The target is a putative XRE family transcriptional regulator from Actinomycetes.

Target sequence: MAPPGIGRLIRLARQRRGLSQYQVADALASCSGNHCVDRNRVARWERGGRVPDPYWRHWLGLVLELPRGRLDQAARISYAQRDYYGRIRR

Starting antibody Fv, with VH and VL each numbered sequentially: VH: QVQLQESGPGLVKPSETLSLTCTVSGFSSSSSLWSWIRQPPGKGLEWIGYITSTGNKYFHSPLKSRVTISVDTSKNQFSLKLSSVTAADTAVYYCAKLVIEFSSSSYTVRPTYYWGQGTLVTVSS VL: DIQMTQSPSSLSASVGDRVTITCRASENISKYLAWYQQKQGKAPKLLLYAASNLEDGVPSRFSGSGSGTDYTLTISSLQPEDFATYFCQHQYRYPRTFGQGTKLEIK

The two are predicted to dock like this:
Amino acid sequence: MAPPGIGRLIRLARQRRGLSQYQVADALASCSGNHCVDRNRVARWERGGRVPDPYWRHWLGLVLELPRGRLDQAARISYAQRDYYGRIRR
Amino acid sequence: QVQLQESGPGLVKPSETLSLTCTVSGFSSSSSLWSWIRQPPGKGLEWIGYITSTGNKYFHSPLKSRVTISVDTSKNQFSLKLSSVTAADTAVYYCAKLVIEFSSSSYTVRPTYYWGQGTLVTVSS
Amino acid sequence: DIQMTQSPSSLSASVGDRVTITCRASENISKYLAWYQQKQGKAPKLLLYAASNLEDGVPSRFSGSGSGTDYTLTISSLQPEDFATYFCQHQYRYPRTFGQGTKLEIK
């Protein structure tokens, strides 16, 4: 069974904790001190519109209580999927 | 019940290195943000820096060149080293752990620090 | 770095008084502000977070308000156990600097 991409992993981890996307965004901003994250950014990560970079994967691990290695593996899966389908974009 | 306990020498000579260890006990998540704060006798609190369990760190800029913070997650310990100390570095040193809690009555993150009891370090000849 | 300035630096009051302590940030901190109580010889204790949210177990006589750069801690009816030093701390970015403290003494 192939593990999910990072968007699904983030969504499932958030939902298991009973958290809204707003709560995750606020926790990320508060913990990191970087306020360039909001609910829309979290939503975009979850639906696969963007892959969170290594910086945000660090803070996501803290907020969602996920091992960094699991987030990094899920990001690699998501990048592989985007590279394949990315060759179709105009 | 997270508990933090600072340990290390209470007396350090000028120009030497102050070295402290914080031991964390009780329930704790695998992902943690841990910090050091100090308070000179009779004065206010000064935030020193943080480290996360994966080694991400940040230091208050006046101290940055002299400060090393490290973590040993296998022992639930993190440490502070402050080099080239002077009398101005005499303080009670606290370790603290950031805890992220989501209130059932609020949609706001509660960054709650669990604090150690503090340990006085005196810099004197 | 964001500088936090508390006022007053010390304050004498009687049991039952209403006490107000202010904290000014050098920049907008968007209500990312905590208040702490510190009794002599003890570590600081969190009272309020996000400017106005009461930490669990803290008596309701403590309240906080403010936005932008200006914040206030209020104790509505001072009790004997409230004599302590109070600190604000911003939590907007790093470093998370503290105000210099306000010492509250019994008259």

All structures and effects on binding described here come from computational prediction, not from laboratory measurement.

Step 1 changes L to F at VH position 98, in CDR-H3, where the leucine only grazes target C31. Would dropping this substitution mean missing a better binder?

Result: Yes, it is predicted to bind better, and it joins the parent sequence, the best design so far. VH F98 lightly touches target S30, while VH V109 shifts its packing from target A27 to Q23. With so little direct contact, the ring may help indirectly by adjusting how the loop sits.

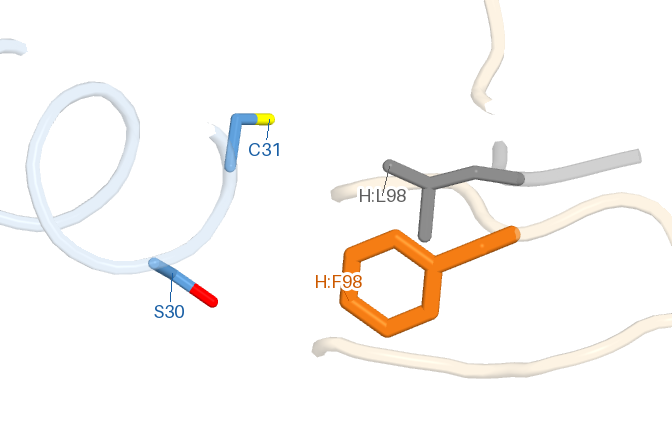
L to F at VH position 98 beside target S30 and C31, with the old side chain in gray, the new one in orange and target residues in blue. Dashes in these pictures mark polar contacts in a single prediction; the discussion ignores those that don't recur across predictions.

Step 2 changes T to I at VH position 52, in CDR-H2, where the threonine rests against target H58, W59 and L62. How does this affect the favourability of binding?

Result: Predicted favourability falls sharply, and the parent sequence stands. VH I52 keeps only the contact with target H58, although VH V109 regains target A27. The small, polar threonine probably fits against this helix in a way that the bulkier isoleucine cannot.

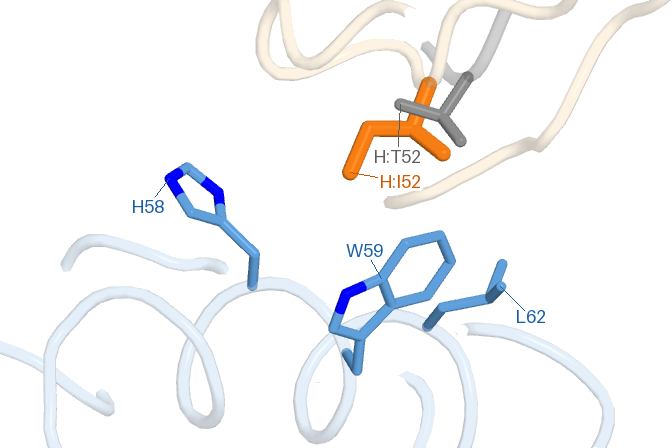
T to I at VH position 52, with target H58, W59 and L62.

Step 3 combines S to N at VH position 29, in CDR-H1, with F to W at VH position 102, in CDR-H3. The serine brushes target E65, and the phenylalanine lies against target R17, L19, Q23 and A27. Is complex formation favoured or disfavoured by the pair?

Result: Strongly disfavoured in the prediction, so neither is kept. The variant cannot be placed reliably on the target, leaving its contacts unknown. Tryptophan may be too large for the site that phenylalanine fills, but the effects of the two substitutions cannot be separated.

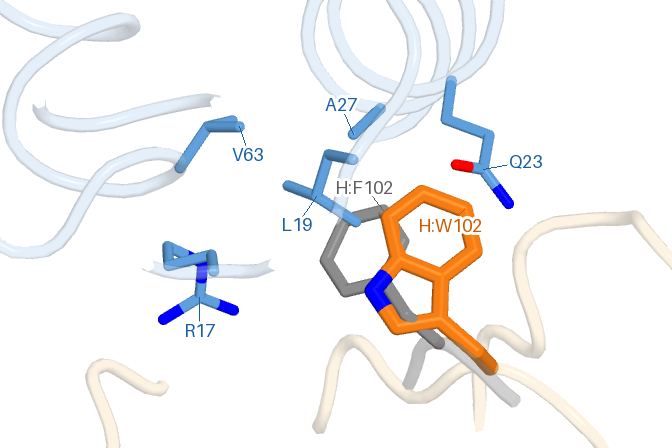
F to W at VH position 102, with target R17, L19, Q23, A27 and V63.

Step 4 changes S to Y at VH position 106, a CDR-H3 residue in marginal contact with target Q23. Will the target be bound less tightly?

Result: No, it is expected to be bound about as tightly, and the parent sequence is unchanged. VH Y106 finds no lasting contact, and VH Y107 loses its backbone hydrogen bond to target Q23. The added ring seems to lie outside the interface, where it has little to offer.

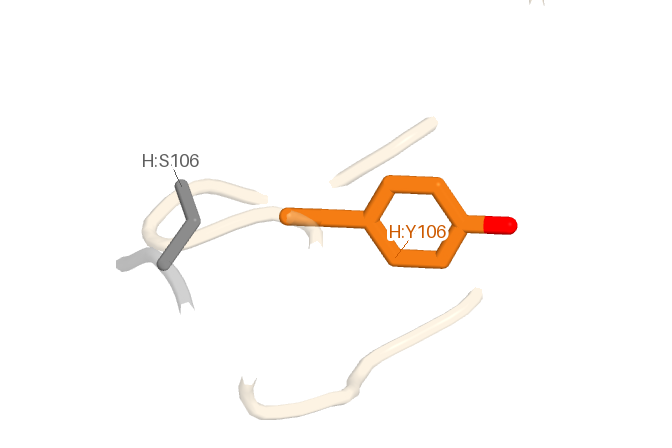
S to Y at VH position 106, with no target residue near enough to be drawn.

Step 5 makes two CDR-H3 substitutions, T to H at VH position 108 and P to S at VH position 111. The threonine just reaches target Q23, and the proline just reaches target S30. What is the pair likely to do to binding?

Result: Likely nothing, according to the prediction, and neither is carried forward. VH H108 forms a hydrogen bond to target D26, and VH S111 forms one to target S30. Backbone hydrogen bonds appear from VH S103 to target Q23 and from VH V109 to target D26, while that from VH Y107 to target Q23 disappears. VH V109 also moves its packing from target Q23 to A27. The new bonds may only repay the cost of taking polar groups out of water and losing proline's rigidity.

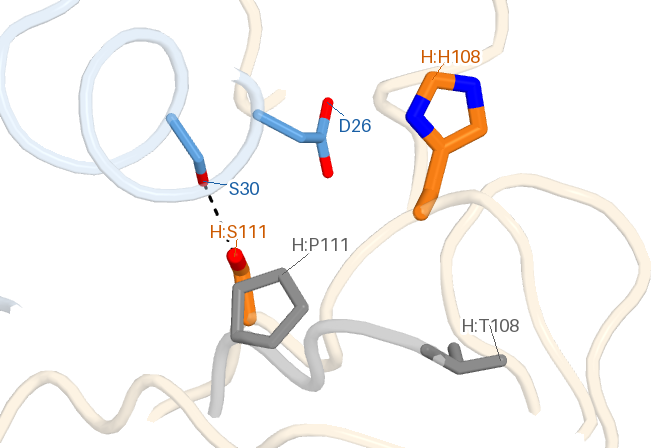
T to H at VH position 108 and P to S at VH position 111, with target D26 and S30 and the old binder laid onto the new pose.

Step 6 changes R to L at VL position 96, in CDR-L3, where the arginine donates a hydrogen bond to the backbone of target S30. Would this variant bind less well than the parent sequence?

Result: Yes, it is predicted to bind less well, so the arginine stays. VL L96 makes no consistent contact with the target. Leucine's side chain cannot form hydrogen bonds, and a purely nonpolar group is probably a poor neighbour for this stretch of target backbone.

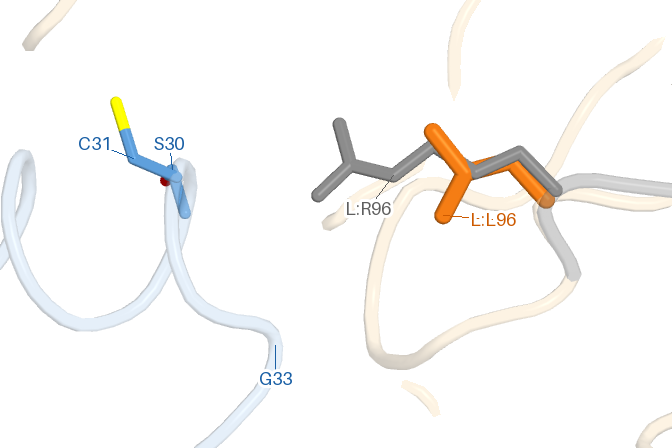
R to L at VL position 96, with target S30, C31 and G33.

Step 7 combines L to D at VH position 33, in CDR-H1, with Y to E at VH position 107, in CDR-H3. The leucine sits against target C31 and W59, while the tyrosine leans on target Q23 and makes a backbone hydrogen bond to it. Would dropping this pair mean missing a better binder?

Result: No, predicted binding declines steeply, and the pair is dropped. No dependable model of the complex emerges. Burying a negative charge beside target C31 and W59 is a plausible cause, though the glutamate could also be responsible.

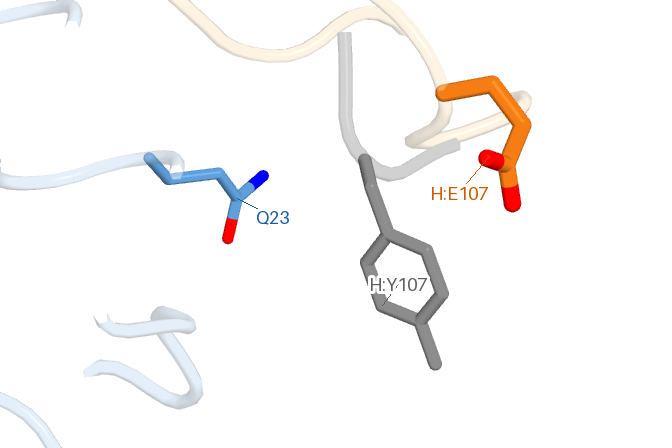
Y to E at VH position 107, with target Q23 and the variant laid onto the earlier design's pose.

Step 8 changes S to Y at VH position 53, in CDR-H2, where the serine has no stable contact with the target. How is the favourability of binding affected?

Result: Computed favourability goes up, and the substitution enters the parent sequence. VH Y53 now packs against target L62. The large ring probably spans a gap that serine could not, covering nonpolar surface on the target helix.

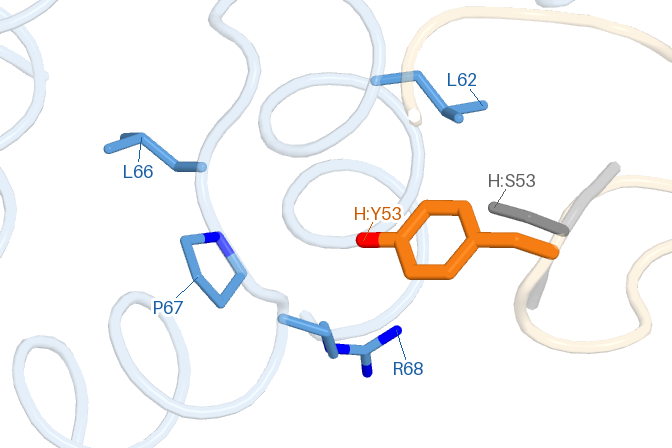
S to Y at VH position 53, with target L62, L66, P67 and R68.

Step 9 combines S to Y at VH position 29 with Y to M at VH position 53. In the current parent sequence, the serine forms a hydrogen bond to target E65 and the tyrosine covers target L62. Does the pair favour or disfavour complex formation?

Result: It is predicted to disfavour it, and both are set aside. Neither new residue holds a contact with the target, although VH L33 gains one with target L62. Losing the hydrogen bond, the aromatic packing or both could explain the decline.

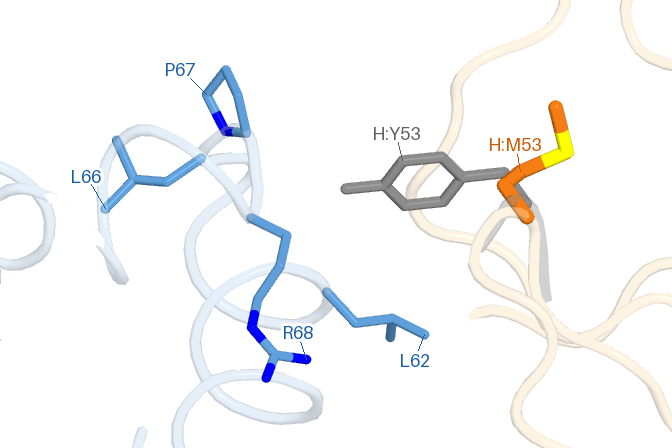
Y to M at VH position 53, with target L62, L66, P67 and R68.

Step 10 changes S to Y at VH position 31, in CDR-H1, where the serine touches target L62 and E65. Will the target be held less tightly afterwards?

Result: No, about equally tightly in the model, so the parent sequence stays as it is. VH Y31 keeps both contacts and adds target L66. There appears to be room for the ring, but the extra contact brings no clear benefit by itself.

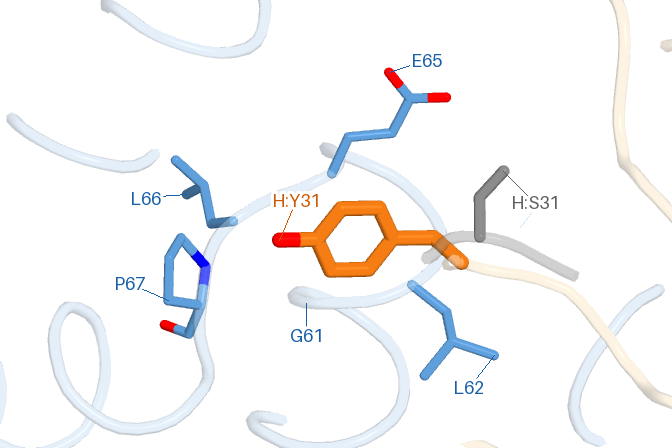
S to Y at VH position 31, with target G61, L62, E65, L66 and P67.

Step 11 changes Y to L at VL position 32, in CDR-L1. The tyrosine forms a hydrogen bond to target D26 and rests against target S30 and H35. What is this likely to do to binding?

Result: It is predicted to diminish binding and is not kept. VL L32 retains only a glancing contact with target H35. Shorter and without a polar tip, leucine seems unable to engage the aspartate or fill the space that tyrosine leaves.

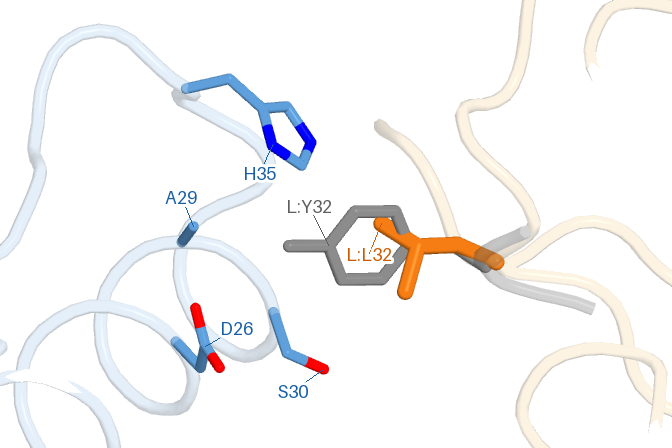
Y to L at VL position 32, with target D26, A29, S30 and H35.

Step 12 combines S to Y at VH position 31 with Y to R at VL position 32. As before, the VH serine touches target L62 and E65, while the VL tyrosine bonds to target D26 and contacts S30 and H35. Would this variant bind less well than the parent sequence?

Result: No, it is predicted to bind better, and both substitutions are carried forward. VH Y31 again adds target L66. VL R32 forms a salt bridge with target D26 and a hydrogen bond to S30, and still packs against H35. Since VH Y31 alone made little difference, the arginine appears to supply the gain, probably by pairing its positive charge with the aspartate. Whether it would do so without VH Y31 is untested.

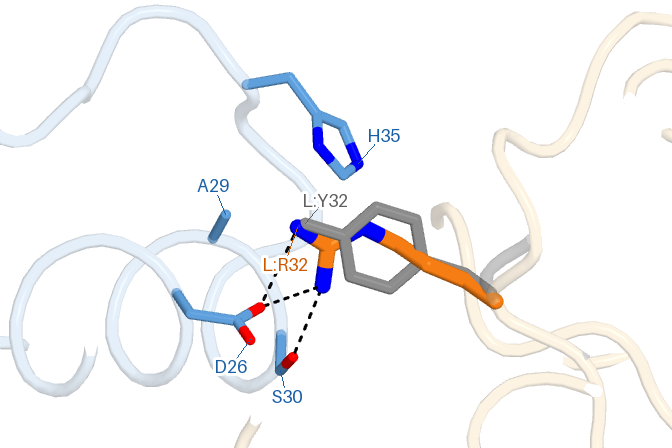
Y to R at VL position 32, with target D26, A29, S30 and H35.

Step 13 combines N to G at VH position 56, in CDR-H2, with Y to T at VL position 92, in CDR-L3. The asparagine contacts target H58, while the tyrosine lies against target H35 and makes a backbone hydrogen bond to it. Would leaving this pair out mean missing a better binder?

Result: No, modelled binding declines, so the pair is left out. VH G56 hardly reaches target H58, and VL T92 keeps the backbone bond to target H35 but loses the packing. VH I100 gains contact with target S30, and VH V109 loses target Q23. Both substitutions shrink a side chain beside a target histidine, and either could account for the loss.

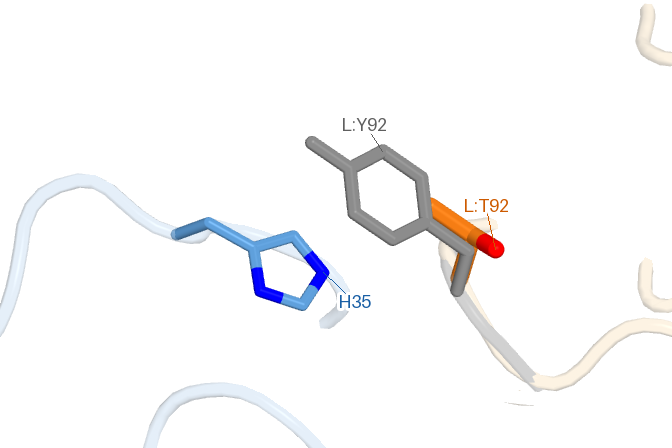
Y to T at VL position 92, with target H35.

Step 14 changes R to N at VL position 96, replacing the arginine that bonds to the backbone of target S30. What happens to the favourability of binding?

Result: It is essentially unaffected in the prediction, and the parent sequence keeps its arginine. VL N96 has no persistent target contact, while VH I100 gains target S30 and VH V109 loses target Q23. The arginine's hydrogen bond therefore looks dispensable here. Polar asparagine may suit the site better than leucine did in step 6, though the parent sequence has also changed, and VL R32 now bonds to target S30.

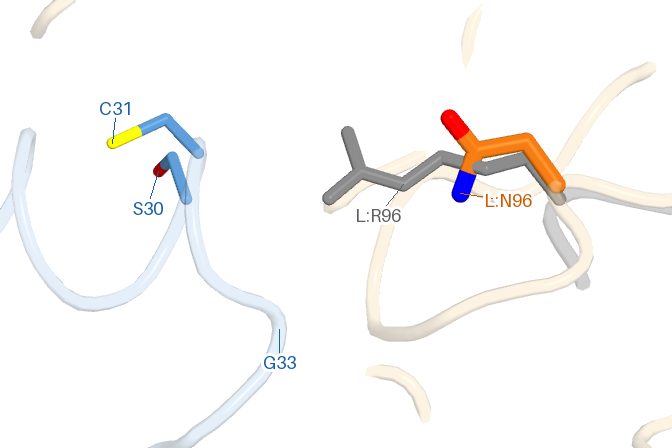
R to N at VL position 96, with target S30, C31 and G33.

Step 15 changes N to F at VH position 56, where the asparagine sits against target H58. Is complex formation favoured or disfavoured?

Result: Neither, as predicted binding is about the same, and the substitution is not adopted. VH F56 spreads across target Y55, H58 and W59. The contacts do not explain why this wider packing brings no gain.

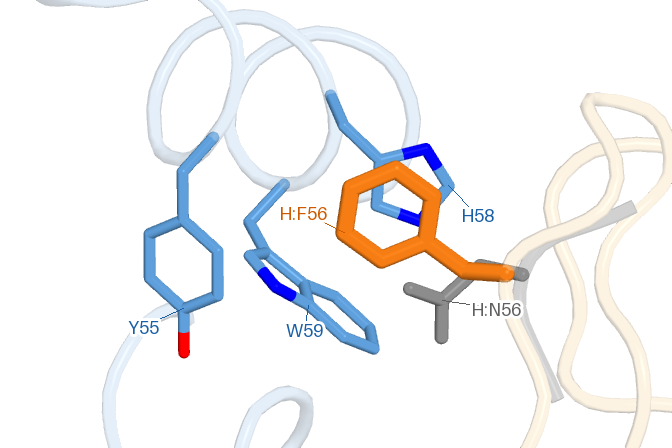
N to F at VH position 56, with target Y55, H58 and W59.

The best design overall comes from step 12. It carries S to Y at VH positions 31 and 53, L to F at VH position 98, and Y to R at VL position 32. It is predicted to bind far better than the starting design, with a confidently modelled interface.

Final sequence: VH: QVQLQESGPGLVKPSETLSLTCTVSGFSSSYSLWSWIRQPPGKGLEWIGYITYTGNKYFHSPLKSRVTISVDTSKNQFSLKLSSVTAADTAVYYCAKFVIEFSSSSYTVRPTYYWGQGTLVTVSS VL: DIQMTQSPSSLSASVGDRVTITCRASENISKRLAWYQQKQGKAPKLLLYAASNLEDGVPSRFSGSGSGTDYTLTISSLQPEDFATYFCQHQYRYPRTFGQGTKLEIK

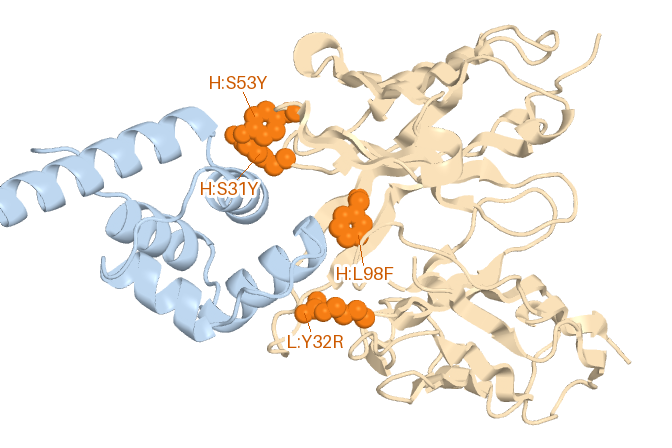
The whole final complex, with the target in pale blue, the binder in pale orange and the side chains that differ from the start as orange spheres.

The predictions favour a binder that covers two regions of this target. Along target H58 to R68, they favour tyrosine at VH 53, which in the final model packs against target L62 and bonds to the backbone of R68. VH Y50 covers target W59, and the small VH T52 and T54 fit against target H58. Aromatic rings at VH 31 and 56 are tolerated but add little alone.

Along target L19 to H35, they favour a long, positively charged side chain at VL 32, facing target D26 and S30. Nonpolar VH I100, F102 and V109 cover the helix around target A27, with phenylalanine at VH 98 perhaps supporting their loop. VL Y92 and Y94 add packing and hydrogen bonds at target H35 and C31 respectively, and VL 96 appears to prefer a polar residue.

The predictions argue against isoleucine at VH 52 and leucine at VL 32 or 96. Paired substitutions also caution, less conclusively, against acidic residues at VH 33 and 107, tryptophan at VH 102, replacing VH S29 or Y53, and shrinking VH 56 and VL 92. Extra contacts alone do not reliably improve predicted binding, so the size and chemistry of each side chain should match the patch it faces.